A proline in one of the target's helices, next to a strand rich in glutamate, marks this site on carbon monoxide dehydrogenase from Myxococcia. The target sequence, which may be one domain of the enzyme, is: MPKFRHEYTHDVDAVFQLLTSPDALRKRCEALGERDVKVEVSEEGETTKTRVAREVEQELPGFAKKLFKPTNVLVEKEEWQTRGDRKTAKGQLKIVGTGATIDSTITLSPRGTGSVYEIDFHVTAKAPLIRKKLEAFIGETALESLRKQHEHFARVLAG

The starting design is a 90-residue minibinder: MKFIYELVRKTVILFNDKGLNFKVFVNIYLVVENGGLSLYQFIIDVELKGEVFPFIATAIAKDLEEAKEKAKEAVDKAVDIVKKYNKANQ

Co-folded model of the target and the binder:
């Protein structure tokens, strides 16, 4: 099960504001070169829900070229709640038109005067014969995207 | 019959349509509950090119999930009106 961790110098509330800001989410996608971005952020009671849809252009290895186009629509959903001194979320990323999804559990928690973002995720792909290779490729791509996203947010927080 | 008038959902939507950047604010209020059916009010602001276009709609729904579906329909209509206004004023 892949894991990703990023430490922020800013506190939980500051990071959470960026993770659930419509404008910040759009700028995140633009900084990563993602196109046709649609962002939706809703608040229902104590729950914050985000949905980010975008087109991503990705160079594909040979085994994946027959299953994915070079341009894909990704739909990312997260449902956030406050649990004591931290924020937690359940997330899902779907590659539209395929059987591939990433399901995740996210925690944003205090660390000293700052915070730490942690995500555990599971990749599911429906592709007999190449399933393990495809899931590994999607997982590695997700880790690189997460690194770029959180480095972007770290730069935003620094000014 | 129970009068409530409570904000139950607040949404911001950002999207681009044919080069136009839209920002839409949607507030859903639960106005009245009456035995299994409720009246909801949708306050919708559509922002385009720095100008804000306000809309108000209402719907009867059995729960928030149904109200959200009807609010989406109202948002789509509001966006279409703003698109037509923008085209007419080019």
């Amino acid at each position: 099960m892949p894991k990703f961790r990023h430490e922020y110098t800013h506190d939980v509330d500051a990071v959470f504001q960026l993770l659930t800001s419509p404008d910040a989410l759009r700028k995140r996608c633009e900084a990563l070169g993602e196109r046709d971005v649609k962002v939706e952020v809703s608040e229902e009671g104590e729950t914050t829900k985000t949905r980010v849809a975008r087109e991503v252009e990705q160079e594909l290895p040979g085994f994946a070229k027959k299953l994915f186009k070079p341009t894909n629509v990704l739909v990312e959903k997260e449902e956030w709640q406050t649990r004591g001194d931290r924020k937690t979320a359940k997330g899902q990323l779907k590659i539209v038109g395929t059987g591939a999804t990433i399901d995740s559990t996210i925690t944003l928690s205090p660390r000293g005067t700052g915070s730490v973002y942690e995500i555990d995720f599971h990749v599911t792909a429906k592709a007999p014969l190449i399933r393990k290779k495809l899931e590994a490729f999607i997982g590695e791509t997700a880790l690189e995207s997460l690194r770029k996203q959180h480095e972007h947010f770290a730069r935003v927080l620094a000014g | 019959m129970k009068f409530i008038y409570e904000l139950v959902r607040k949404t911001v939507i950002l999207f681009n349509d044919k080069g136009l950047n839209f920002k839409v604010f949607v507030n859903i209020y639960l106005v009245v509950e009456n035995g299994g059916l409720s009246l909801y009010q949708f306050i919708i602001d559509v922002e385009l090119k720095g100008e804000v276009f306000p809309f108000i709609a209402t719907a009867i729904a059995k729960d928030l999930e149904e109200a959200k579906e009807k609010a989406k329909e109202a948002v789509d209509k509001a966006v279409d009106i703003v698109k037509k206004y923008n085209k007419a004023n080019q």

Every structure here is predicted, and every effect on binding is judged from those predictions rather than measured.

The binder's first strand pairs with the target through backbone hydrogen bonds: binder K10, V12 and L14 bond to target E43, V41 and V39, respectively. The proline is the target's P22, with D23 and R26 in the same helix. Each candidate is made from the working design, the best so far, and compared with it. Swaps always name binder residues.

The first candidate is R9Q+T11I, on the first strand. R9 forms a salt bridge with target E44, and both R9 and T11 hydrogen-bond to target S42. The predicted outcome is a large loss of binding. No reliable complex emerges. Losing the arginine's charge or the threonine's hydroxyl could be responsible, and the pair does not separate them.

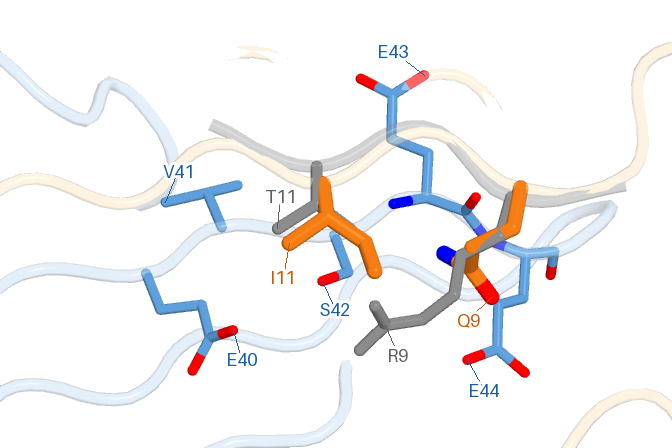
R9Q+T11I laid onto the earlier pose by target E40 through E44, with old side chains gray, new ones orange and target residues blue. Here and below, any dashes link polar atoms that lie close in one sampled model; the text goes by what most predictions agree on, which may be fewer bonds.

In K23P+L64A, the binder's K23, on the second strand, gives up a salt bridge with target D23, while L64, on the first helix, only grazes target E44. This pair is predicted to hinder binding severely. The model cannot place the binder with confidence. Proline lacks both the charge and the backbone NH that a strand normally uses, though the smaller side chain at 64 may also matter.

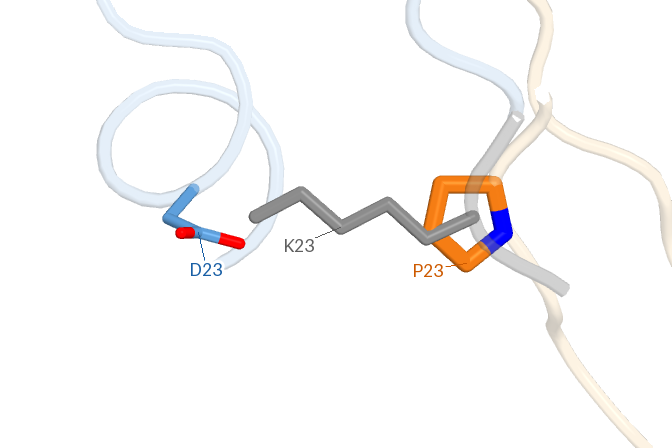
K23P laid onto the earlier pose, beside target D23.

V12T changes the valine that rests against target P22 and pairs by its backbone with V41. Against the working design, it sharply lowers predicted affinity. The binder's placement becomes uncertain. Threonine has nearly the shape of valine, so the likely cost is a polar hydroxyl pressed against the nonpolar proline ring.

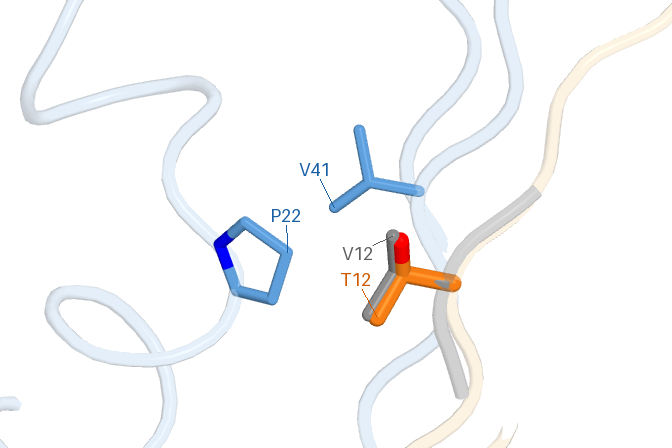
V12T laid onto the earlier pose, with target P22 and V41.

L14I+F15V alters two neighbors on the first strand. L14 lies against target P22, D23 and R26, and F15 against target K38. The variant is expected to bind far less strongly than the working design. It has no dependable pose. Both new residues are hydrophobic and suit a strand, which suggests that shape or reach matters at one or both positions.

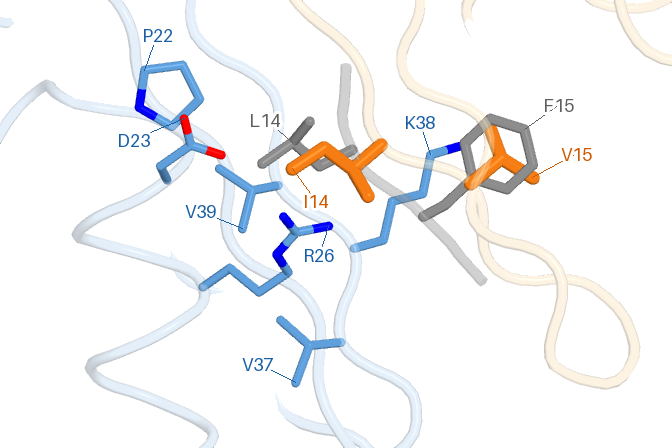
L14I+F15V laid onto the earlier pose, among target P22, D23, R26 and V37 through V39.

K10Q+K68R replaces two lysines. K10 bonds to target E43 through its backbone, and K68, on the first helix, forms a salt bridge with target E44 while sitting near target K49. The computed outcome is a large loss of binding. No convincing complex forms. Glutamine could keep the backbone bond and arginine the salt bridge, so the contacts offer no clear explanation.

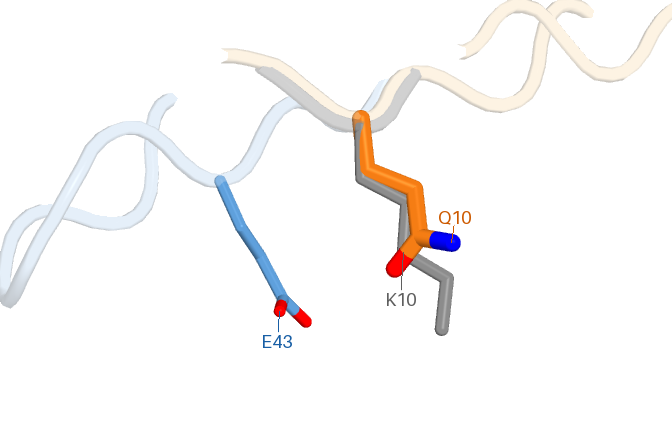
K10Q laid onto the earlier pose, next to target E43.

V8S+V12I changes V8, which brushes target E43, E44 and G45, along with the valine on target P22. For this binder, the pair greatly hinders modelled binding. The docking is unreliable. Isoleucine's extra carbon may crowd a close fit at the proline, or serine may weaken the binder's strand.

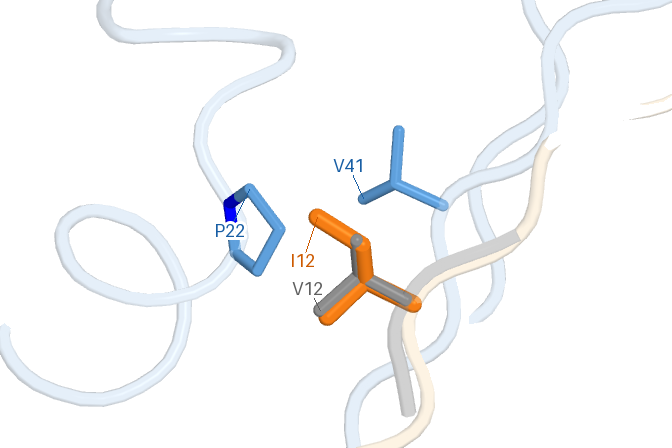
V12I laid onto the earlier pose, with target P22 and V41.

F15E puts an acid in place of the ring that lies against target K38. It lowers predicted affinity far below that of the working design. Although glutamate could in principle pair with the lysine, no settled pose appears. The position probably relies on a broad nonpolar surface against the lysine's carbon chain.

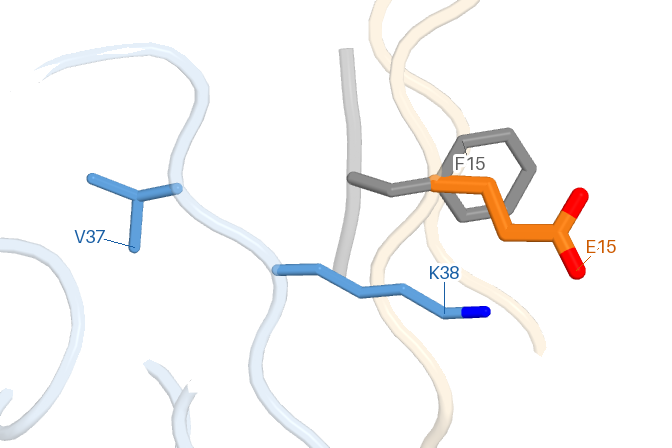
F15E laid onto the earlier pose, near target V37 and K38.

R9A+N21D removes the arginine that bonds to target S42 and E44, and changes N21, a second-strand residue with no lasting target contact. The variant is predicted to bind more strongly, and it becomes the working design. A9 only skims target E43 and E44, D21 sits at the fringe of target R26, and binder E65 gains a salt bridge with target K49. That bridge or a weak attraction between D21 and R26 may help, but neither swap can be credited alone. The contacts of R9 are evidently dispensable in this setting.

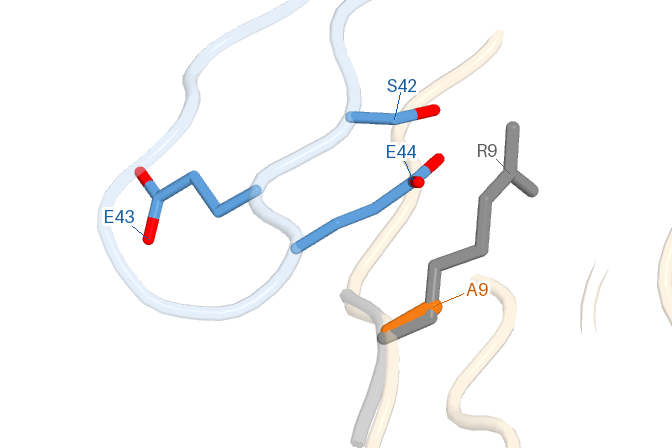
R9A beside target S42, E43 and E44.

E51K reverses a charge on the binder's fourth strand, where E51 has no regular contact with the target. The predicted outcome is a gain in binding, and the swap is carried forward. K51 makes no regular contact either, so contacts do not explain the gain. A long-range attraction to the acidic site or an effect on the binder's own fold is possible.

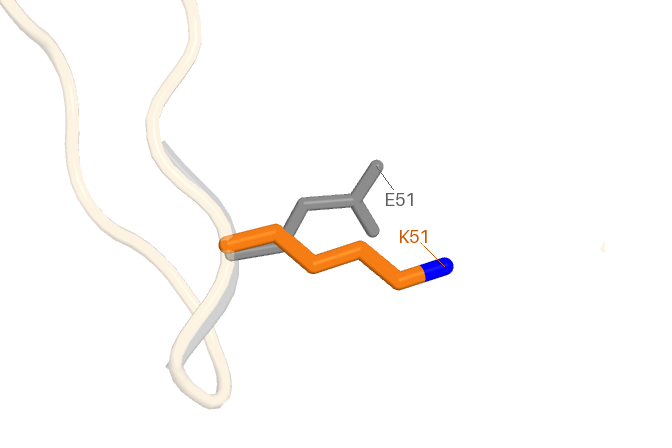
E51K, with no target residue close enough to be drawn.

K10Y changes the lysine whose backbone pairs with target E43. It is predicted to hinder binding badly. Y10 keeps the backbone bond, so the contacts leave the loss unexplained. Both tyrosine and the earlier glutamine remove a positive charge near the target's glutamates, which may be what counts.

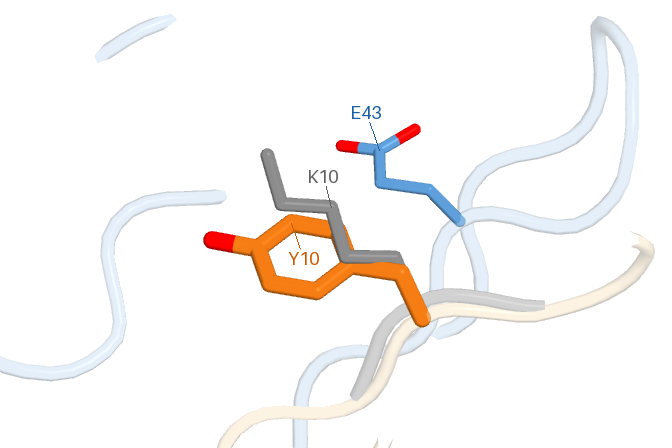
K10Y next to target E43.

V8Y+V12Y puts aromatic rings in place of the valine at the edge of target E43 through G45 and the valine on P22. Relative to the working design, the pair steeply lowers computed affinity. The model finds no trustworthy arrangement. Tyrosine is plausibly too large to sit between the paired strands and the proline, though the swap at 8 may contribute.

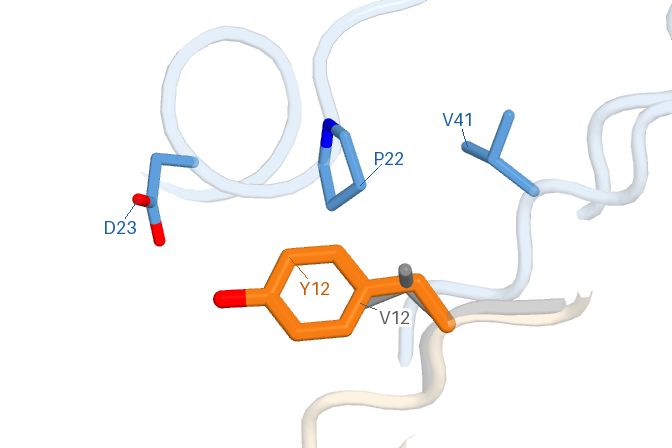
V12Y with target P22, D23 and V41.

T11V+K68S removes the hydroxyl that bonds to target S42 and the lysine that lies along target E44 and pairs with its charge. The variant is expected to bind much less strongly. V11 still touches S42 but cannot make the hydrogen bond, and S68 hardly reaches E44. Binder E65 also loses its bridge to target K49, along with its unfavorable closeness to E44. The loss of several polar links is the likely cause, with the share of each swap unknown.

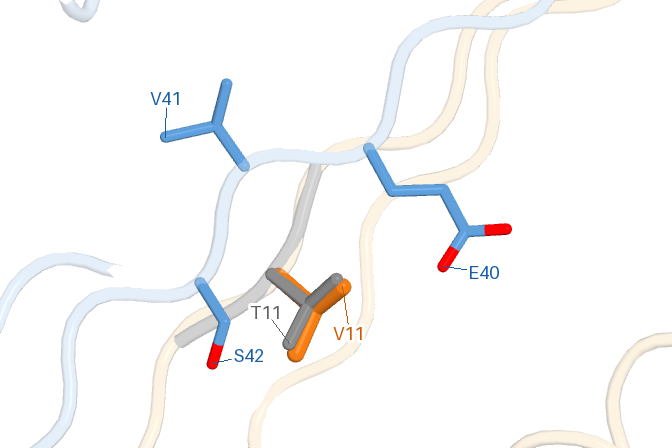
T11V beside target E40, V41 and S42.

F15M+E65S changes the ring on target K38 and the first-helix glutamate that pairs with target K49 while lying near E44. The modelled outcome is a large loss of binding. No pose is well supported. Flexible methionine may be a poor substitute for a flat ring, and serine gives up the salt bridge, so either could be at fault.

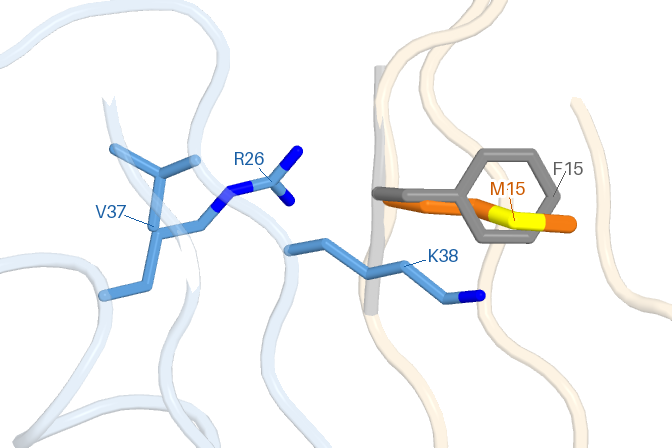
F15M near target R26, V37 and K38.

L14Y enlarges the leucine that meets target P22, D23 and R26 and pairs by its backbone with V39. For this binder, it strongly hinders predicted binding. Y14 keeps the backbone bond and the contact with R26 but no longer rests on P22 or D23. The ring apparently cannot settle where leucine fits against the helix.

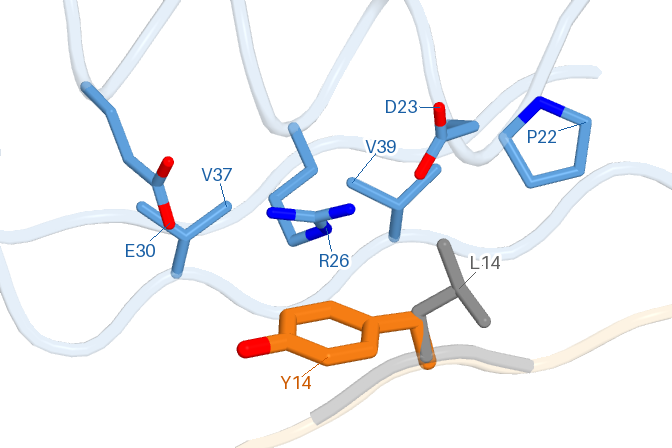
L14Y among target P22, D23, R26, E30, V37 and V39.

I13V trims one carbon from the first-strand residue lying against target E40. It drops predicted affinity far below the working design's. V13 still touches E40, but binder L64 loses the contact it has by now with target E44. That distant change suggests that isoleucine helps hold the binder's helix, or the whole binder, in position.

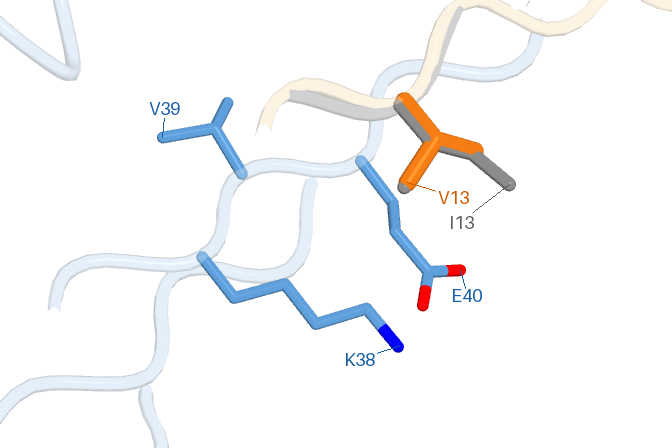
I13V beside target K38, V39 and E40.

E6K+K23R changes E6, a first-strand residue with no persistent target contact, and the lysine that pairs with target D23. The variant is predicted to bind more strongly, and it becomes the working design. K6 stays clear of the target, while R23 keeps the salt bridge with D23 despite coming near the like charge of target R26. Arginine may engage the aspartate better, or the added positive charge at 6 may suit the acidic site. The pair does not tell these apart.

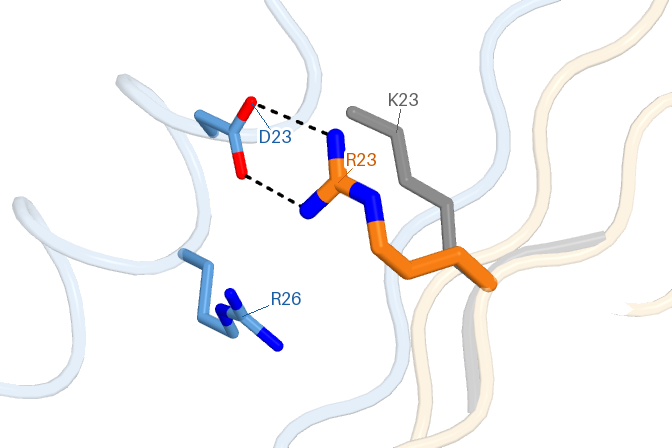
K23R with target D23 and R26.

V12E+L14N makes two hydrophobic residues polar: V12, on target P22, and L14, which at this stage rests on P22 and D23. The predicted outcome is a large loss of binding. The binder has no credible pose. Glutamate and asparagine probably lose favorable contacts with water and gain little from the proline in return.

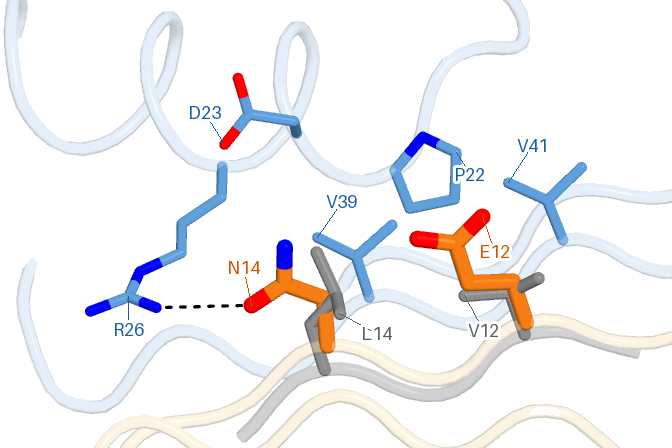
V12E+L14N among target P22, D23, R26, V39 and V41.

The best design overall carries E6K+R9A+N21D+K23R+E51K. It has a confidently modelled interface and is predicted to bind far better than the start. Its sequence is: MKFIYKLVAKTVILFNDKGLDFRVFVNIYLVVENGGLSLYQFIIDVELKGKVFPFIATAIAKDLEEAKEKAKEAVDKAVDIVKKYNKANQ

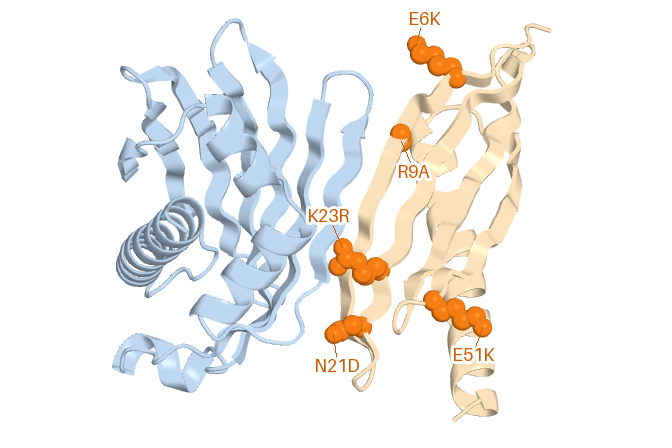
The final complex, with the target pale blue, the binder pale orange and the side chains that differ from the start as orange spheres.

The predictions favor a binder strand that pairs with target V39, V41 and E43 and keeps its side chains from positions 10 to 15. They favor valine at 12 and leucine at 14 against the target's P22, isoleucine at 13 against E40, and phenylalanine at 15 against K38. Lysine is preferred at 10. Threonine at 11 supplies a hydroxyl for target S42, though it is only ever tested in pairs.

Around that strand, the favored design has a positive residue at 23 for target D23, L64 and K68 against target E44, and E65 for target K49. These preferences also rest on paired swaps. The predicted gains all come from changes to charged or polar residues outside positions 10 to 15, with only E51K isolated. Within that stretch, the predictions argue against polar or bulky residues facing the proline, an acid in place of the phenylalanine, and even small trims of the hydrophobic side chains.